Researcher: The target is ferrous iron transport protein A from Pseudomonadota: MKTTLKEFAVGDNGRVLGFQGGGGTYRRKLLSMGITPGVALEVVRVAPLGDPVEIRVRGTSVSLRRDEAAVLEVERI

The starting nanobody, numbered sequentially along its chain, is: QLQLVESGGGLVQAGGSMRLSCAASRNDGILFMGWHRQAPGKQRELVAKIGNARIDYADSVKGRFTISRDNTKNTVYLQMNSLKVEDTAVYYCAAREYWGPGFYWGQGTQVTVSS

Predicted complex (target, then binder):
Amino acid sequence: MKTTLKEFAVGDNGRVLGFQGGGGTYRRKLLSMGITPGVALEVVRVAPLGDPVEIRVRGTSVSLRRDEAAVLEVERI
Amino acid sequence: QLQLVESGGGLVQAGGSMRLSCAASRNDGILFMGWHRQAPGKQRELVAKIGNARIDYADSVKGRFTISRDNTKNTVYLQMNSLKVEDTAVYYCAAREYWGPGFYWGQGTQVTVSS
């Protein structure tokens, strides 16, 4: 079901659905990193305290702050 | 389009070992790969999945099967040890890309375990 990326553990896979509340100021940054609706991803690292979260998307690694991960709507796959 | 080619299936005695291989036609764009199997009259089930950070196994094969990947050859292997008659099935290689509607599947390879 639908959730946000902050709920994911290392090794979990998801597909981006969109941005919670439109994503606010984070939407442009996430889109520019290739994090667009329809793309699949894997969480590959979560730092202590949950920030940052490193994901693999489009064949590259991207680090997201907790607040960025919290607006990224995903479904588990 | 991504193509998956399985090899290595066949007939083996219970308690024996067998190694399956799956070559992918390219190495970019793949999120994870894995193996599923379908026994006669049963639904296809996950056997093993290999991503960048985690490997997952079905409970029924843990400790007996090992999935591995050779990134230089775009190939995923399934080492199957201590085979049981209930492991008899058609084994399918699967891959999920970052884009696309779902899984890509190979043609399948028959594994038959005789007692």
């Amino acid at each position: 079901m639908k959730t946000t990326l902050k709920e994911f553990a290392v090794g979990d896979n998801g597909r981006v659905l969109g941005f919670q509340g439109g994503g606010g100021t984070y939407r442009r940054k996430l889109l520019s990193m290739g994090i667009t609706p329809g793309v699949a991803l894997e969480v590959v690292r979560v730092a202590p305290l949950g920030d940052p979260v490193e994901i693999r998307v489009r064949g590259t690694s991207v680090s997201l702050r907790r607040d960025e991960a919290a607006v990224l709507e995903v479904e588990r796959i | 389009q991504l193509q998956l080619v399985e090899s290595g299936g066949g007939l083996v005695q219970a308690g024996g070992s067998m190694r399956l291989s799956c070559a992918a036609s390219r190495n970019d764009g793949i999120l994870f790969m894995g193996w599923h199997r379908q026994a006669p009259g049963k639904q296809r089930e996950l056997v093993a999945k290999i991503g960048n950070a985690r490997i997952d196994y079905a409970d029924s094969v843990k400790g007996r099967f090992t999935i591995s990947r050779d990134n230089t050859k775009n190939t995923v292997y399934l080492q199957m040890n201590s085979l049981k008659v209930e492991d008899t099935a058609v084994y399918y290689c699967a891959a999920r890309e970052y884009w696309g509607p779902g899984f890509y599947w190979g043609q399948g390879t028959q594994v038959t375990v005789s007692s």

Modeller: All structures and binding effects here are computed predictions, so experiments might show something different.

Researcher: How do K49L and R96S affect the bound state?

Modeller: They are predicted to destabilise it. The binder's K49 only grazes target N13 and I77, while its R96 rests on I77 near the like-charged R15. The mutant has no reliable pose to explain the loss, so the start remains the working design.

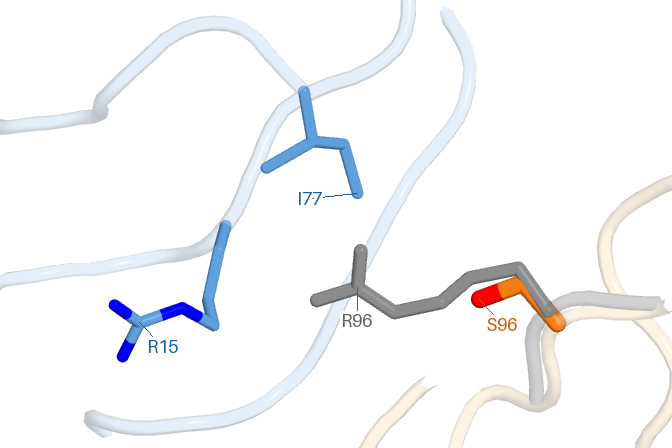
R96S is overlaid on the earlier pose near target R15 and I77, with the old side chain gray, the new orange and target residues blue. In every panel, a dashed line is a polar contact in that particular model; the text follows the consensus of the predictions, so the two can differ.

Researcher: Does binding drop with N52E and R96Y?

Modeller: No, predicted binding climbs, and both are kept. In CDR2, E52 retains the backbone hydrogen bond to target E42, loses asparagine's additional bond, and gains V44 packing and a salt bridge to R56. In CDR3, Y96 lies against target A40 and I77, removing a positive charge near R15. Either change could outweigh binder L31 losing contact with target N13.

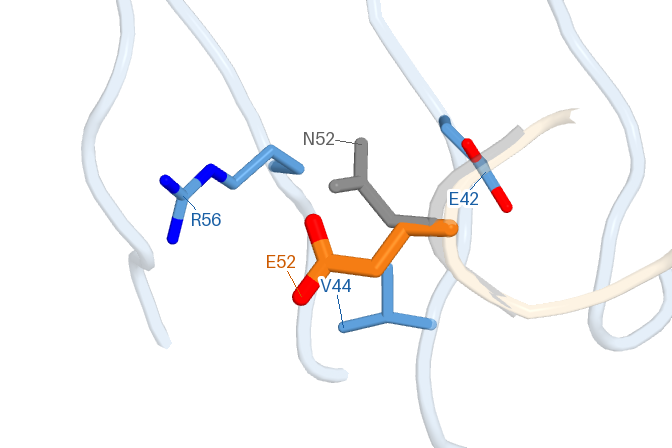
N52E is shown with target E42, V44 and R56.

Researcher: Is the binder improved by L31H, A53M and E97F?

Modeller: It appears not; predicted binding worsens greatly. The binder's L31 sits against target A40 and L41, its A53 against V44, and its E97 just reaches A40. No dependable pose emerges, though added polarity at 31 or bulk elsewhere may spoil the fit.

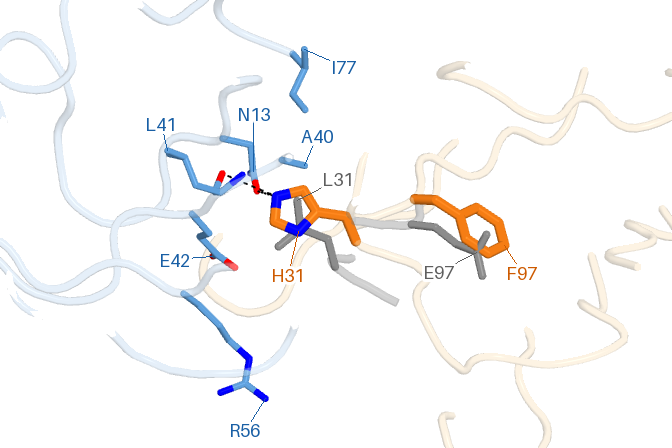
L31H and E97F are shown with target N13, A40, L41, E42, R56 and I77.

Researcher: Do F32P and G51M raise, lower or preserve binding?

Modeller: They lower predicted binding sharply, leaving the pose uncertain. Proline removes the CDR1 ring that meets target N13 and may distort the loop. Methionine may find little room where glycine skims target E42.

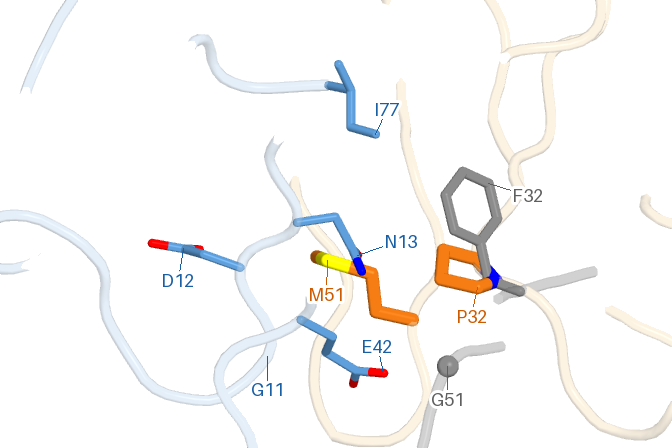
G51M and F32P are shown with target G11, D12, N13, E42 and I77.

Researcher: Does the mutant with R54K, Y98F and W99D lose affinity?

Modeller: No, it gains predicted affinity and becomes the working design. D99 trades tryptophan's packing on target G38, V39 and R58 for a salt bridge to R58, while F98 preserves tyrosine's contacts. K54 still touches target G11 but loses its bonds to V10 and D12, and binder E52 loses its bridge to R56. The new charge pair may offset those losses, but its effect is not isolated.

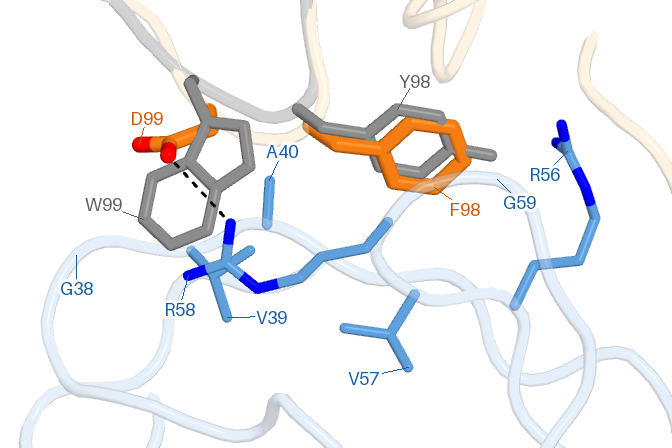
Y98F and W99D are shown with target G38 to A40 and R56 to G59.

Researcher: What do E52L and K54R do to the bound state?

Modeller: They stabilise the modelled complex, and both carry forward. L52 keeps the backbone bond to target E42 and nestles against E42, V44 and R56, plausibly suiting their hydrocarbon portions without putting two acids together. R54 regains the hydrogen bond to target V10's backbone and the salt bridge to D12. Binder L31 loses its contact with E42.

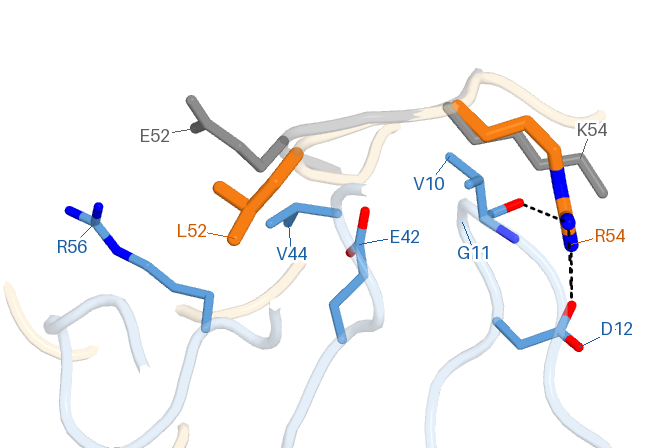
E52L and K54R are shown with target V10 to D12, E42, V44 and R56.

Researcher: With K49T and F98Y, does binding drop?

Modeller: Yes, it is predicted to drop steeply. In the working design, K49 hydrogen-bonds to target N13, and threonine may be too short to do so. Without a trustworthy pose, that cannot be separated from the added hydroxyl at 98.

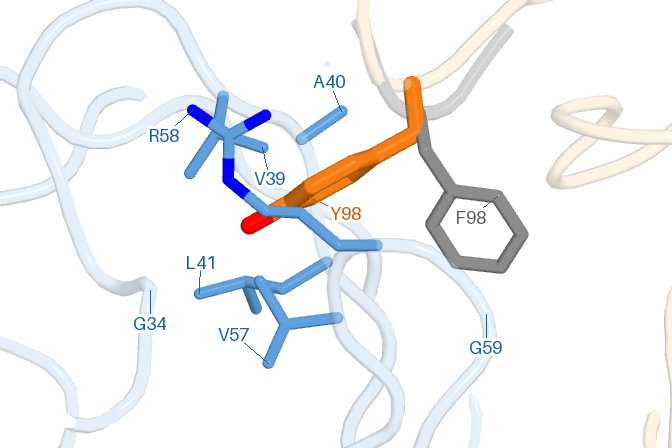
F98Y is overlaid on the earlier pose near target V39 to L41 and V57 to G59.

Researcher: Do Y96R, F98Y and G102D improve the binder?

Modeller: Apparently not; computed binding worsens. R96 gives up tyrosine's contact with target A40 and its current hydrogen bond to R15, placing like charges together instead. That seems the likeliest cause, since Y98 keeps the same contacts and D102 loses only glycine's faint touch on R15.

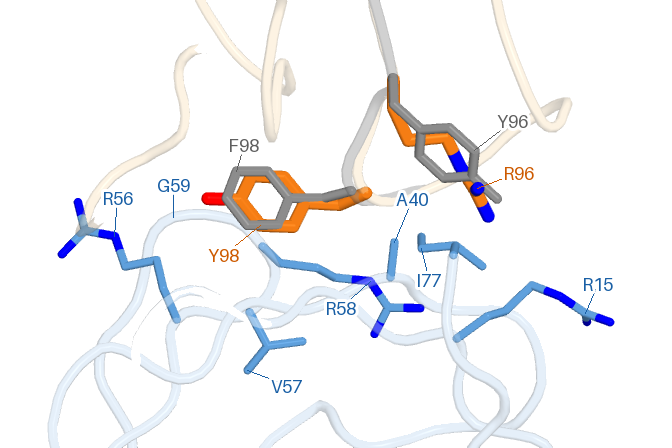
F98Y and Y96R are shown with target R15, A40, R56 to G59 and I77.

Researcher: Is binding raised, lowered or preserved by G51F and F98L?

Modeller: It is greatly lowered in the prediction, with no clear pose. A ring at binder position 51 may crowd target E42, while leucine at 98 may cover target R56 to G59 less well than a flat aromatic ring.

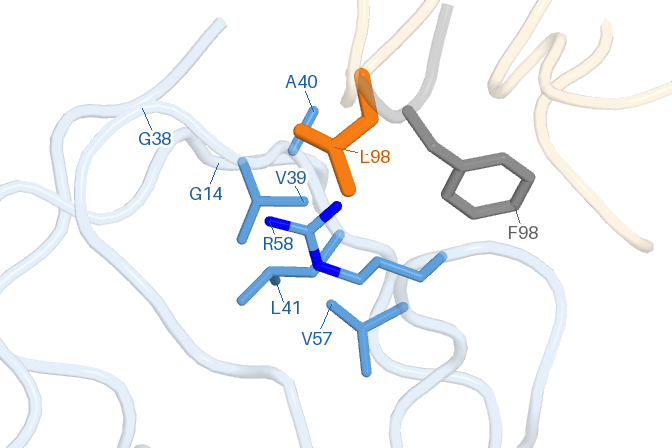
F98L is overlaid on the earlier pose near target G38 to L41, V57 and R58.

Researcher: Is affinity lost with A53V and F98Y?

Modeller: No, predicted affinity rises, making this the working design. V53 keeps the backbone bond to target E42 and may fill the space against V44 better than alanine. Y98 retains the backbone pairing with target A40 and the packing along R56 to G59, and binder D99 now also leans on R58. Such similar contacts do not reveal which substitution helps.

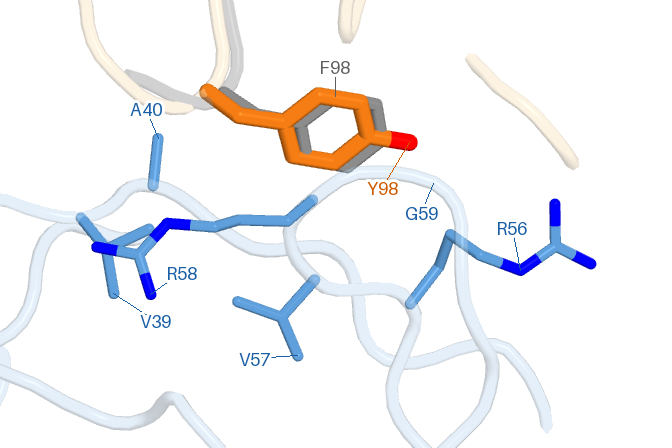
F98Y is shown with target V39, A40 and R56 to G59.

Researcher: How would you characterise the impact of R54N, Y96F and D99F?

Modeller: The modelled bound state is strongly destabilised, and its pose is unresolved. The binder loses the charges that pair with target D12 and R58, along with the hydroxyl at 96. Removing two salt bridges at once is a plausible explanation.

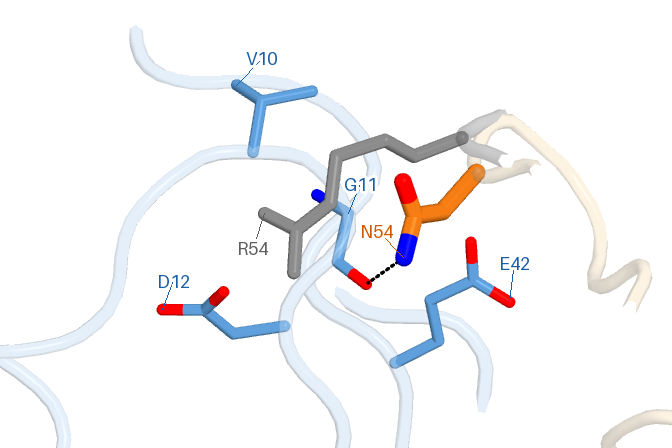
R54N is shown with target V10, G11, D12 and E42.

Researcher: Judge the mutant with Y98E and D99Y: does binding fall?

Modeller: Yes, predicted binding falls. E98 keeps the backbone pairing with target A40 and bonds to G59's backbone, but the ring's broad packing disappears. Y99 touches target V39 and R58 without a salt bridge. Binder K49 gains a bond to target I77's backbone, while binder L52 slips off V44. The new contacts apparently fail to repay those lost.

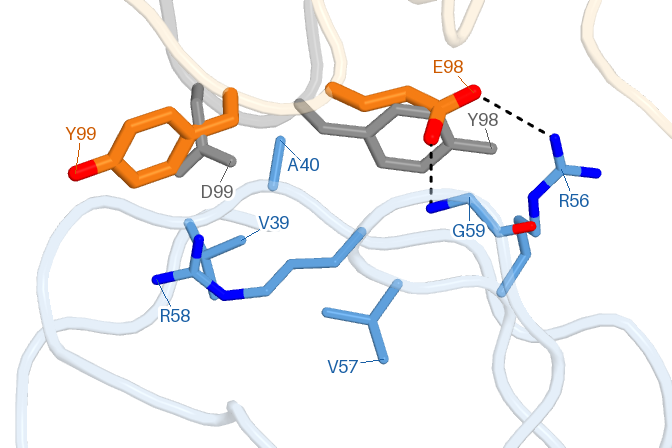
Y98E and D99Y are shown with target V39, A40 and R56 to G59.

Researcher: Is the binder better with Y96R and Y98F?

Modeller: It appears not; modelled binding is far worse. R96 again loses target A40 and sits near R15, suggesting charge repulsion. F98 holds the same contacts as tyrosine, although binder D99 no longer packs against target R58.

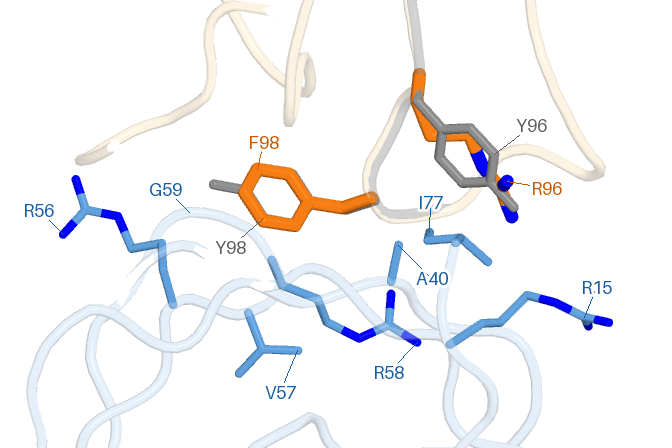
Y98F and Y96R are shown with target R15, A40, R56 to G59 and I77.

Researcher: Do L52F and Y98R strengthen, weaken or preserve binding?

Modeller: They are expected to weaken it severely, and no credible pose results. Phenylalanine may be too bulky for leucine's place among target E42, V44 and R56. Arginine at 98 would replace a ring with positive charge beside target R56 and R58.

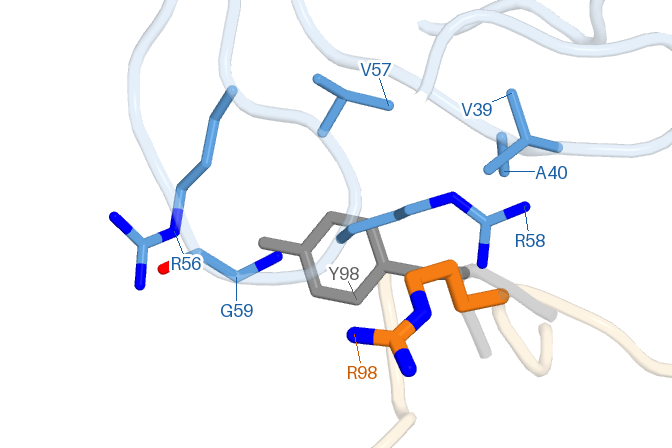
Y98R is shown with target V39, A40 and R56 to G59.

Researcher: Does the mutant with L52D, V53G and Y96F lose affinity?

Modeller: Yes, much of its predicted affinity is lost, and its placement is uncertain. Aspartate could repel target E42, while glycine removes the side chain against V44 and may loosen the backbone. The missing hydroxyl at 96 cannot be judged separately.

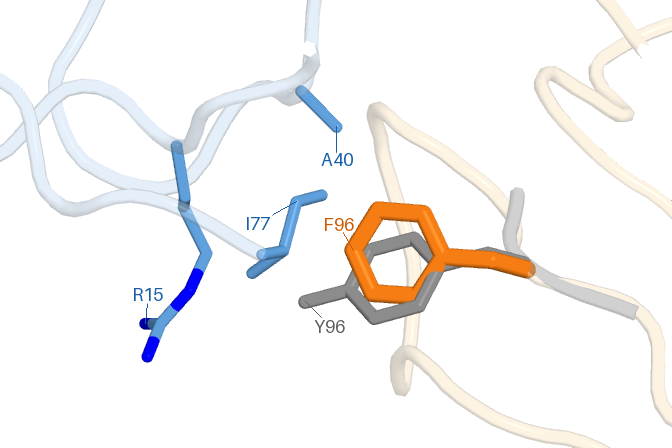
Y96F is overlaid on the earlier pose near target R15, A40 and I77.

Researcher: How does the bound state respond to K49S and V53R?

Modeller: It is heavily destabilised in the prediction. Serine probably cannot reach target N13 as lysine does, and arginine may fit poorly against the nonpolar V44, though there is no firm pose to confirm either idea.

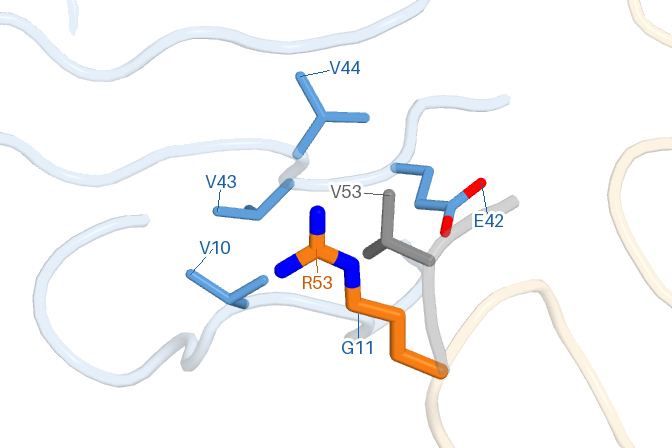
V53R is shown with target V10, G11 and E42 to V44.

Researcher: Which design is best overall?

Modeller: The working design carrying N52L, A53V, R96Y and W99D relative to the start. It is predicted to bind far better, with a confidently modelled interface. Its sequence is: QLQLVESGGGLVQAGGSMRLSCAASRNDGILFMGWHRQAPGKQRELVAKIGLVRIDYADSVKGRFTISRDNTKNTVYLQMNSLKVEDTAVYYCAAYEYDGPGFYWGQGTQVTVSS

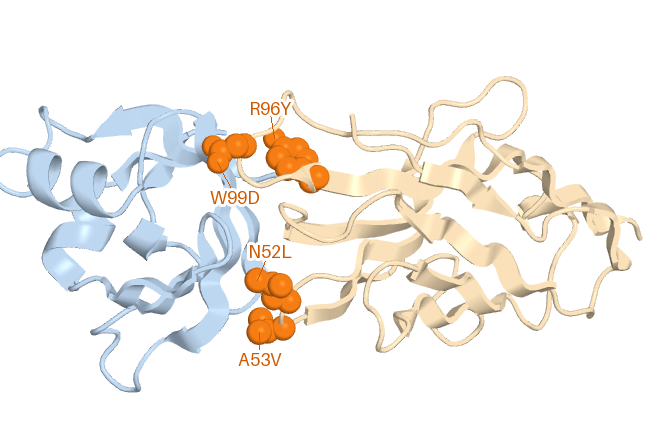
The final complex shows the target in pale blue, the binder in pale orange and side chains that differ from the start as orange spheres.

Researcher: What does this target want from a binder?

Modeller: The predictions favour backbone hydrogen bonds to the target's strand, from binder positions 52 and 53 to E42 and from 98 to A40, surrounded by close packing. In CDR2, that means moderately sized nonpolar residues, L52 and V53, against target V44. In CDR3, it means aromatic rings: tyrosine at 96 against target A40 and I77, and tyrosine or phenylalanine at 98 along R56 to G59. Binder L31 and F32 add packing, while binder R54, D99 and K49 supply polar partners for target D12, R58 and N13, respectively.

The predictions disfavour mutants with arginine at binder positions 96 or 98, near the target's own arginines, as well as those with bulky residues at 51 to 53, a shorter side chain at 49 or no ring at 98. Because every mutant combines substitutions, these preferences at individual positions remain inferences.